# Mutating a Minibinder Against a Bacillus ArsR-Family Regulator

Target, a transcriptional regulator of the ArsR family from Bacillus: MQKTILEMEKVSSILKLLGDKTRLAMMRMVYEQEYCVCNFVDIFKMSQPSISQHVRKLKDAGLVTEERRGQWIYYSMNTESEYYELVQDVIRHVDLPEGAITCDDNCCN

Starting binder, 81 residues: SFEEIRDQGTDIMFQFAFLRAEVREKLEETGDPAYKALLESVKAIMRLGKIDGLDEEQSRAFLAFAQEQMAAAQREFAALQ

Predicted starting complex, target first:
Amino acid sequence: MQKTILEMEKVSSILKLLGDKTRLAMMRMVYEQEYCVCNFVDIFKMSQPSISQHVRKLKDAGLVTEERRGQWIYYSMNTESEYYELVQDVIRHVDLPEGAITCDDNCCN
Amino acid sequence: SFEEIRDQGTDIMFQFAFLRAEVREKLEETGDPAYKALLESVKAIMRLGKIDGLDEEQSRAFLAFAQEQMAAAQREFAALQ
């Protein structure tokens, strides 16, 4: 296993973020491909404030990047994050959440 | 500002995505064609949200339109229940 030495406090905060089932699933999804916020609504079936809060935490930690296309925002894995390998090591152990593959096209109808 | 208008546009698209999920569930539960019609209306607005490259005035016009459509859709959804 190749290691990059990271600050203890930062690694702890990343692991706390990924300890939430919803955020873990979101990271597992964006590892495969980009997703629109509408895909998260369809898959997680939770309130708008709850989804927004989860995504915001991931973005603020630098784990995802966002891109606006029209009125929609798309999220992708931030492959330039210094925590990218740590995140990969965590999410390789879980499968995509139910429904993620069937919603392959962003904002599909 | 333009940034605020864009943020509001994204927020209302999020609301449409949530409403779509709720209407879809009711359609599955009831089979009522009124829910199908509402679902198609919501999906049409969401597709319009994909239009890129709007300037500030166009974005403001779209936001006002989308807000009106959301209010109408929410009233129809409540009336069906």

Structures and binding outcomes alike are computed by a model that judges the interface; none of them is measured.

## 1. Glutamine at position 6

Is the binder a worse binder with glutamine in place of Arg6 than the baseline, here the starting design, is?

Prediction: No, it binds about the same. Arg6 lies in helix 1 against the target's Arg68, a neighbor of like charge. Its backbone hydrogen-bonds to that residue, and the mutant keeps both this bond and the side-chain contact. Neutral glutamine removes the charge clash, but that relief apparently counts for little. The baseline stays as it was.

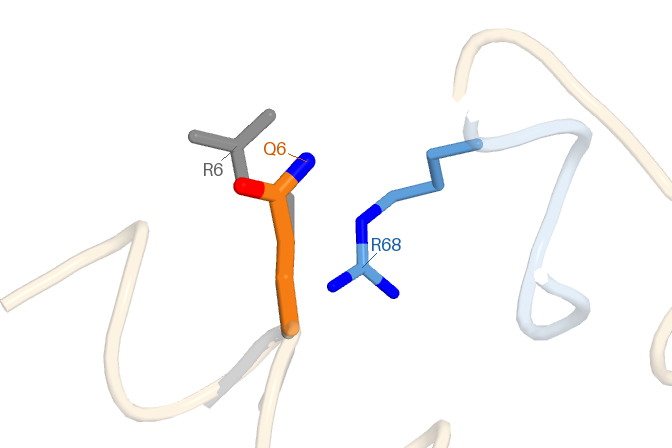
Glutamine in place of the binder's Arg6, near the target's Arg68; the old side chain is gray, the new one orange and the target blue. These views use one predicted model apiece and draw its polar contacts as dashes; the text goes by what most predictions agree on, which may be fewer bonds.

## 2. Positions 11, 14 and 46

What do glutamic acid in place of Asp11, tryptophan in place of Phe14 and glycine in place of Met46 do to binding together?

Prediction: They weaken it greatly. In helix 1, Trp14 still covers the target's Val37, Val41, Gln48 and Ile51, and adds Ser52, while Glu11 still hydrogen-bonds to Gln48. In helix 2, Gly46 keeps its backbone bond to the target's Trp72 but has no side chain to lay against that ring. Losing this nonpolar contact may contribute, though the trio can't be separated. Asp7's salt bridge with the target's Arg68 also disappears. The baseline is unchanged.

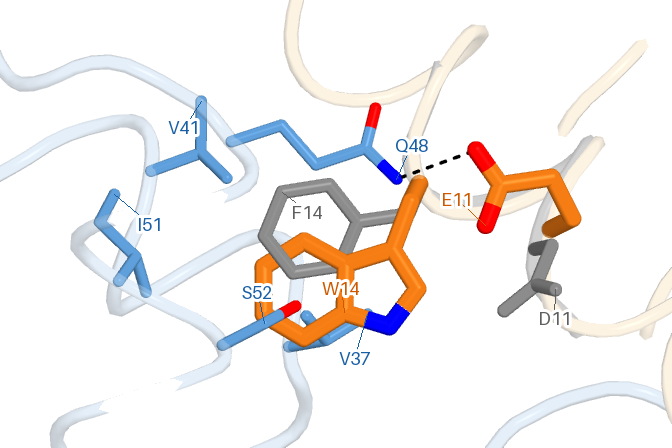
Tryptophan in place of the binder's Phe14 and glutamic acid in place of Asp11, with the target's Val37, Val41, Gln48, Ile51 and Ser52.

## 3. Positions 21, 51 and 54

If proline in place of Ala21, glutamic acid in place of Ile51 and phenylalanine in place of Leu54 were adopted, would they be worth keeping for binding purposes?

Prediction: No, binding declines severely with them. All three original residues sit at the margin: Ala21 in helix 1 is near the target's Val41 and Asp42, while Ile51 and Leu54, in a loop, are near Gly70 and Gln71. The model can't place the mutant reliably, so its contacts explain nothing. Proline fits poorly inside a helix, which is one possible cause among three mutations. The baseline stands.

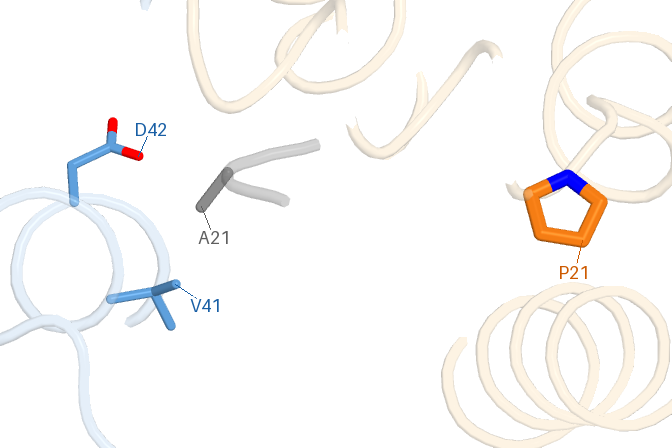
Proline in place of the binder's Ala21, laid onto the earlier design's pose, with the target's Val41 and Asp42.

## 4. Isoleucine at position 14

If isoleucine in place of Phe14 went into the binder, would the complex with the target be more or less stable?

Prediction: More stable. In helix 1, Phe14 lies over the target's Val37, Val41, Gln48 and Ile51; Ile14 keeps only Val37 and Gln48, while the binder's Phe18 newly reaches Gln48. Fewer contacts at position 14 don't by themselves explain a gain. A smaller nonpolar side chain may simply suit this patch better. Ile14 is carried forward into the new baseline.

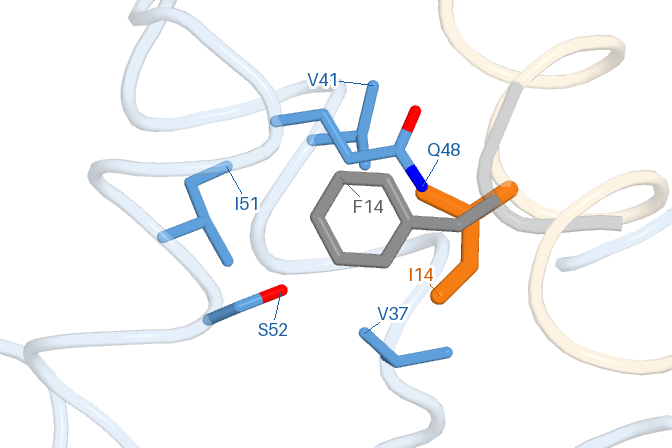
Isoleucine in place of the binder's Phe14, with the target's Val37, Val41, Gln48, Ile51 and Ser52.

## 5. Glycine at position 20

Is the binder a worse binder after glycine in place of Arg20 than the baseline is?

Prediction: Yes, it binds worse. Arg20, in helix 1, forms a salt bridge with the target's Asp42, and its side chain hydrogen-bonds to the backbone of Cys107. Gly20 has no side chain and makes no lasting contact; the binder's Lys43 also loses its touch on Asn109. The likely cost is the positive charge that answered Asp42. The mutation is dropped.

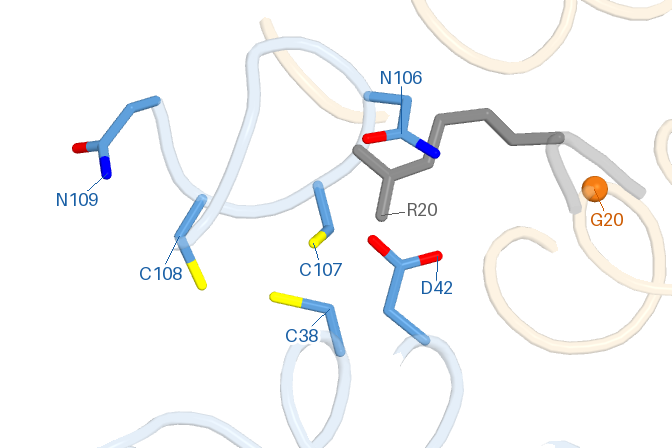
Glycine in place of the binder's Arg20, with the target's Cys38, Asp42, Asn106, Cys107, Cys108 and Asn109.

## 6. Valine at position 18

What does valine in place of Phe18 do to binding?

Prediction: It strengthens binding. Phe18, in helix 1, rests against the target's Val41, Ser47 and Gln48. Val18 keeps only Val41, a nonpolar partner for a nonpolar side chain. Gln48 is instead met by two other binder residues: Asp11, which now hydrogen-bonds to it, and Gln15. The smaller residue may leave polar Gln48 to these polar neighbors. Val18 joins Ile14 in the new baseline.

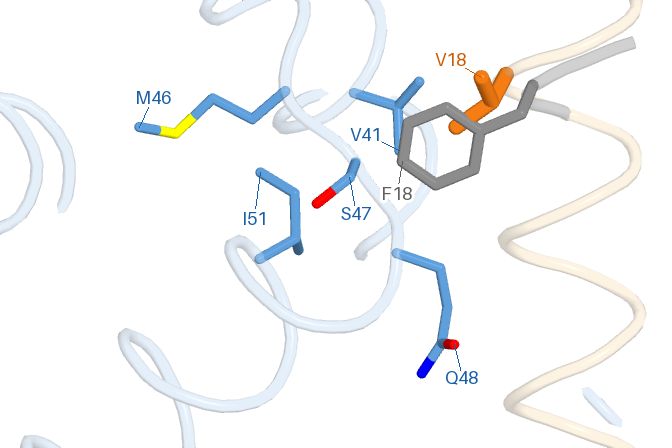
Valine in place of the binder's Phe18, with the target's Val41, Met46, Ser47, Gln48 and Ile51.

## 7. Alanine at position 43

If alanine in place of Lys43 were adopted, would it be worth keeping for binding purposes?

Prediction: Not especially; binding barely changes. Lys43, in helix 2, lies along the target's Asn109, and its side chain hydrogen-bonds to the backbone there. Ala43 is too short to hold either contact. Since losing both costs almost nothing, this contact probably contributes little. The baseline keeps Lys43.

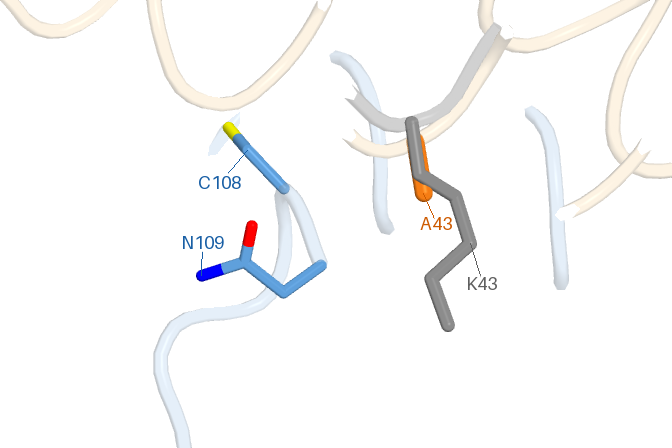
Alanine in place of the binder's Lys43, with the target's Cys108 and Asn109.

## 8. Positions 46, 49 and 50

If aspartic acid in place of Met46, phenylalanine in place of Gly49 and histidine in place of Lys50 went into the binder, would the complex with the target be more or less stable?

Prediction: Far less stable. These helix 2 residues begin with clear roles: Met46 covers the target's Trp72 and bonds to it through its backbone, Gly49 pairs backbone to backbone with Gln71, and Lys50 leans on Cys108. The mutant has no reliable modelled position, so its new contacts can't be read. Putting a charge where Met46 meets an aromatic ring may hurt, but no single mutation can be blamed. The baseline holds.

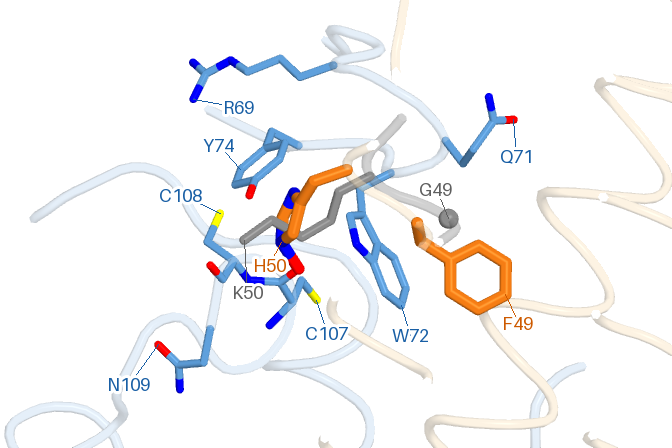
Histidine in place of the binder's Lys50 and phenylalanine in place of Gly49, with the target's Arg69, Gln71, Trp72, Tyr74, Cys107, Cys108 and Asn109.

## 9. Serine at position 9

Is the binder a worse binder after serine in place of Gly9 than the baseline is?

Prediction: No, it binds about the same. Gly9, in helix 1, only grazes the target's Gln71, while Ser9 settles against it. Elsewhere, the binder loses Arg6's backbone hydrogen bond to Arg68 and Met13's contact with Gln71. The small gain and these losses may offset each other. The baseline keeps Gly9.

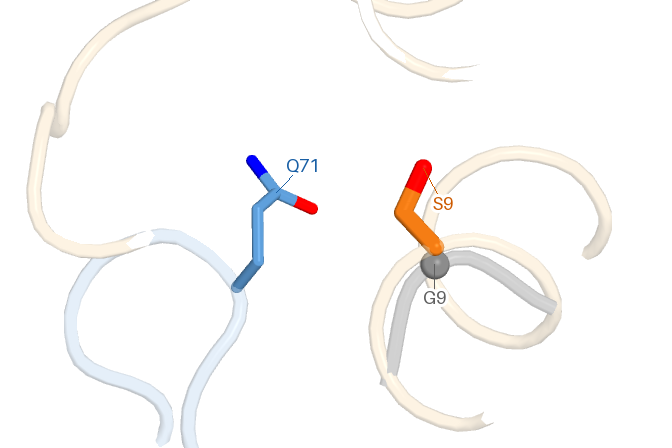
Serine in place of the binder's Gly9, with the target's Gln71.

## 10. Glutamic acid at position 62

What does glutamic acid in place of Phe62 do to binding?

Prediction: It weakens binding greatly. Phe62, the helix 3 residue at this interface, lies against the target's Gln71. Glu62 still reaches Gln71, now through a hydrogen bond, so contact alone doesn't account for the drop. The likelier problem is a charged side chain where a large, nonpolar, aromatic one had been. Phe62 stays in the baseline.

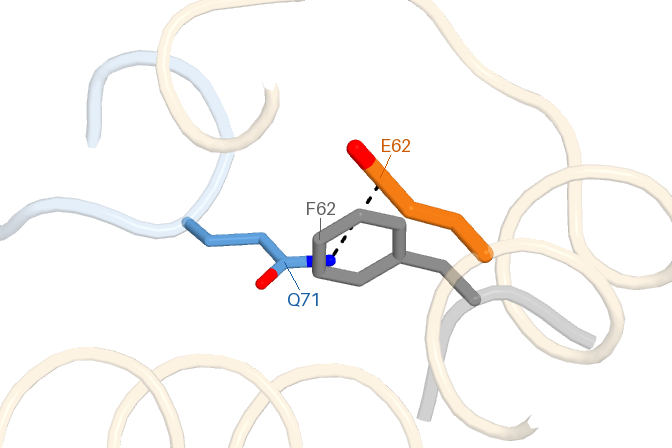
Glutamic acid in place of the binder's Phe62, with the target's Gln71.

## 11. Proline at position 17

If proline in place of Ala17 were adopted, would it be worth keeping for binding purposes?

Prediction: No, binding declines sharply with it. Ala17, in the middle of helix 1, touches the target's Cys38 and Val41. Pro17 keeps both and adds Trp72, so its own contacts don't explain the result. Proline tends to disrupt a helix from within, which may be the cost; the binder's Asp11 also loses its contacts with Gln48. The baseline retains Ala17.

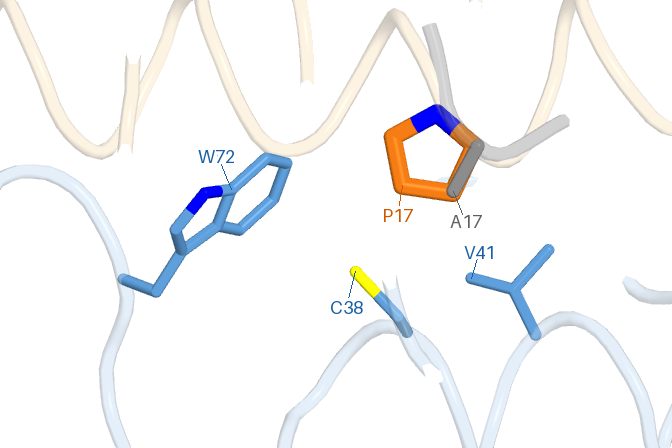
Proline in place of the binder's Ala17, with the target's Cys38, Val41 and Trp72.

## 12. Positions 6, 21 and 52

If isoleucine in place of Arg6, leucine in place of Ala21 and asparagine in place of Asp52 went into the binder, would the complex with the target be more or less stable?

Prediction: About equally stable. In helix 1, Ile6 still touches the target's Arg68 but loses the backbone hydrogen bond, while Leu21 reaches Val41, Asp42 and Lys45, where Ala21 only grazed Asp42. In the loop, Asn52 gives up Asp52's contact with Arg69 and its side-chain bond to the backbone of Gly70. Gains and losses may cancel, but the trio hides each share. None is carried forward.

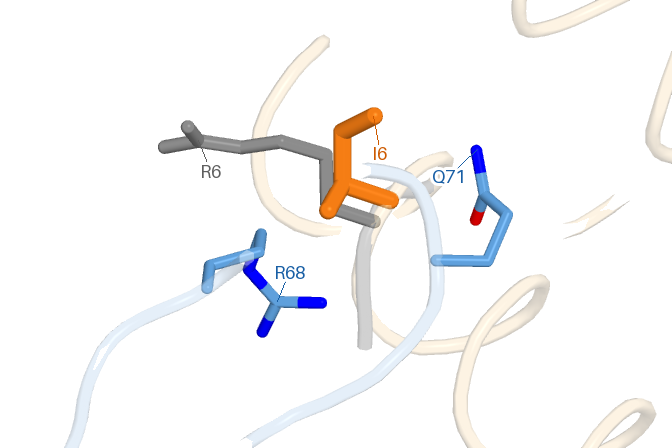
Isoleucine in place of the binder's Arg6, with the target's Arg68 and Gln71.

## 13. Glutamine at position 52

Is the binder a worse binder after glutamine in place of Asp52 than the baseline is?

Prediction: No, it binds about the same. From its loop, Asp52 touches the target's Arg69 and Gly70, and its side chain hydrogen-bonds to Gly70's backbone. Gln52 keeps only Arg69. Neither the lost bond nor the lost negative charge seems to matter much here. The baseline keeps Asp52.

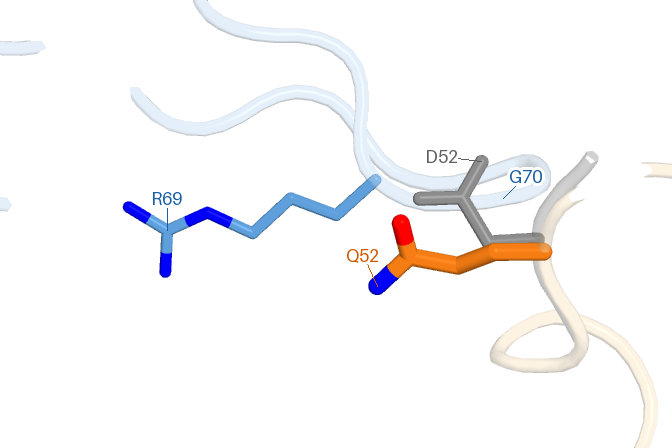
Glutamine in place of the binder's Asp52, with the target's Arg69 and Gly70.

## 14. Positions 6, 10 and 52

What do glutamine in place of Arg6, proline in place of Thr10 and proline in place of Asp52 do to binding together?

Prediction: They strengthen it. Gln6 keeps its backbone bond to the target's Arg68. Thr10, also in helix 1, gives up side-chain hydrogen bonds to Arg68 and to the backbone of Gln71, but Pro10 still lies against Arg68 and Ile73. Pro52 only skims Gly70. The binder also loses Asp7's salt bridge with Arg68 and Asp11's contacts with Gln48, so the contacts don't explain the gain, and no one mutation earns the credit. All three enter the new baseline.

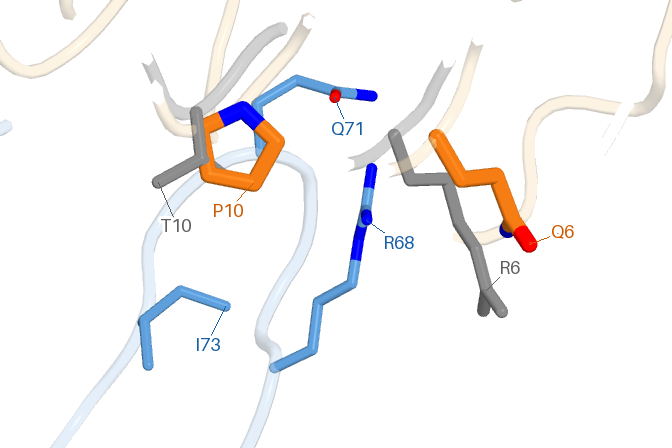
Proline in place of the binder's Thr10 and glutamine in place of Arg6, with the target's Arg68, Gln71 and Ile73.

## 15. Positions 9, 17 and 62

If lysine in place of Gly9, valine in place of Ala17 and lysine in place of Phe62 were adopted, would they be worth keeping for binding purposes?

Prediction: No, binding declines severely with them. Before the change, Gly9 and Phe62 meet the target's Gln71, and Ala17 meets Cys38 and Val41. The mutant's placement is too uncertain to read contacts from. A charge replacing aromatic Phe62 is a plausible contributor, yet the other two mutations can't be cleared. The baseline is unchanged.

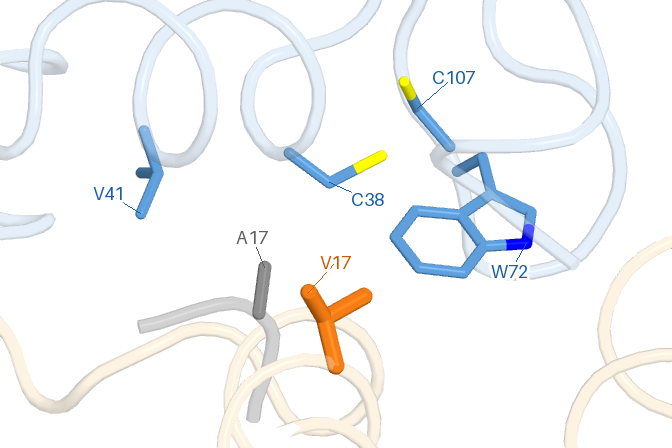
Valine in place of the binder's Ala17, with the target's Cys38, Val41, Trp72 and Cys107.

## 16. Positions 9, 21 and 51

If leucine in place of Gly9, valine in place of Ala21 and glutamic acid in place of Ile51 went into the binder, would the complex with the target be more or less stable?

Prediction: More stable. In helix 1, Leu9 now rests on the target's Gln71, and Val21 reaches Val41 and Lys45, where Ala21 only brushed Asp42. Glu51, in the loop, stays at the edge near Gly70 and Gln71. Asp11 regains its hydrogen bond to Gln48. Larger nonpolar side chains in helix 1 may help, but the trio is not separated. All three are carried forward.

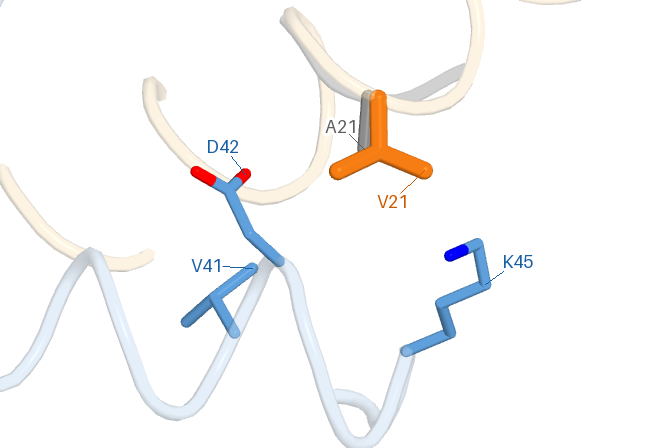
Valine in place of the binder's Ala21, with the target's Val41, Asp42 and Lys45.

## 17. Glutamic acid at position 15

Is the binder a worse binder after glutamic acid in place of Gln15 than the baseline is?

Prediction: No, it binds about the same. Gln15, in helix 1, lies against the target's Gln48, and Glu15 does too. The two side chains are similar in size, and the added negative charge seems to find neither a strong partner nor a strong opponent. The baseline keeps Gln15.

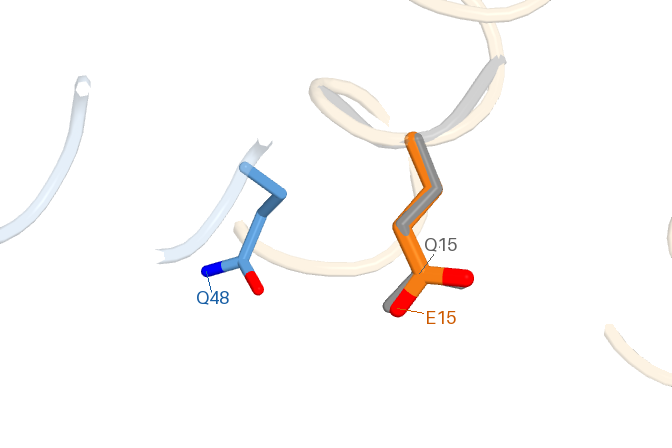
Glutamic acid in place of the binder's Gln15, with the target's Gln48.

## 18. Aspartic acid at position 51

What does aspartic acid in place of Glu51 do to binding?

Prediction: Nothing notable; binding holds steady. Both residues are acidic, differ slightly in length, and sit in the loop with only marginal contact with the target's Gly70 and Gln71. A small change at so slight a contact would be expected to matter little. The baseline keeps Glu51.

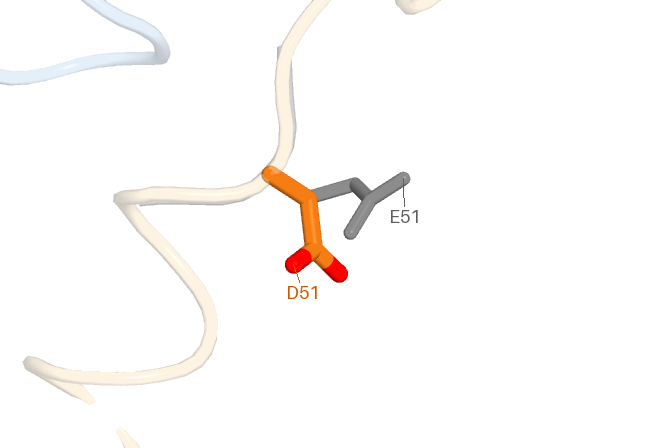
Aspartic acid in place of the binder's Glu51, with no target residue close enough to be drawn.

## 19. Glutamic acid at position 43

If glutamic acid in place of Lys43 were adopted, would it be worth keeping for binding purposes?

Prediction: Not especially; binding barely changes. In this baseline, Lys43 of helix 2 only grazes the target's Cys108, and Glu43 makes no lasting contact. Met46 also loses its touch on Cys108. Even reversing the charge has little effect, probably because the side chain has no firm partner. The baseline keeps Lys43.

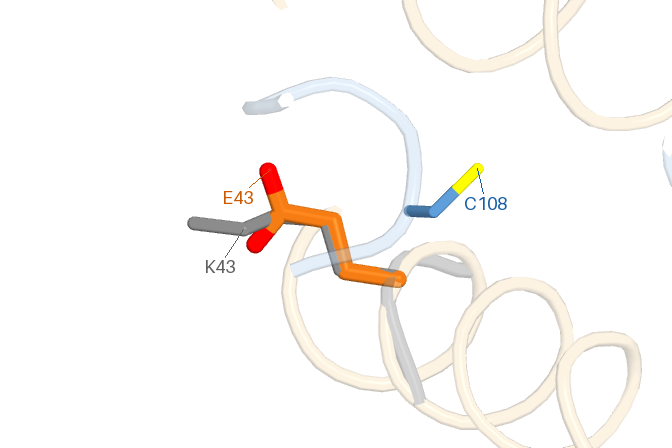
Glutamic acid in place of the binder's Lys43, with the target's Cys108.

## The final design

The overall best is the baseline set by mutant 16, predicted to bind far better than the starting design. It carries Gln6, Leu9, Pro10, Ile14, Val18, Val21, Glu51 and Pro52: SFEEIQDQLPDIMIQFAVLRVEVREKLEETGDPAYKALLESVKAIMRLGKEPGLDEEQSRAFLAFAQEQMAAAQREFAALQ

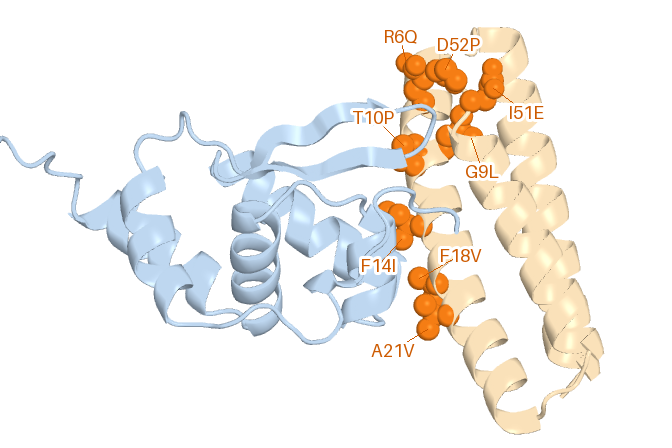
The whole final complex, with the target pale blue, the binder pale orange and the side chains that differ from the start shown as orange spheres.

## What this target wants from a binder

The predictions favor a helix 1 with modest nonpolar side chains facing the target's Val37, Cys38 and Val41. Isoleucine at 14 and valine at 18 each improve on phenylalanine alone. Alanine serves at 17, where proline is costly. Valine at 21 and leucine at 9 arrive in a favorable trio, so their separate worth is unknown.

Position 20 wants a positive charge for the target's Asp42; glycine there is predicted to weaken binding. Arg24 makes the same salt bridge but is never tested. Position 62 wants its aromatic phenylalanine beside Gln71, and a negative charge there is very costly. Met46 over Trp72 and Gly49 paired with Gln71 look worth keeping, though their replacements are tried only in groups.

Positions 15 and 43 tolerate the changes tried, as does position 6 with glutamine and position 52 with glutamine. Proline at 10 is accepted within a favorable group, so the warning about proline applies most clearly to 17. Above all, the predictions favor fit over contact count: some better designs touch less of the target.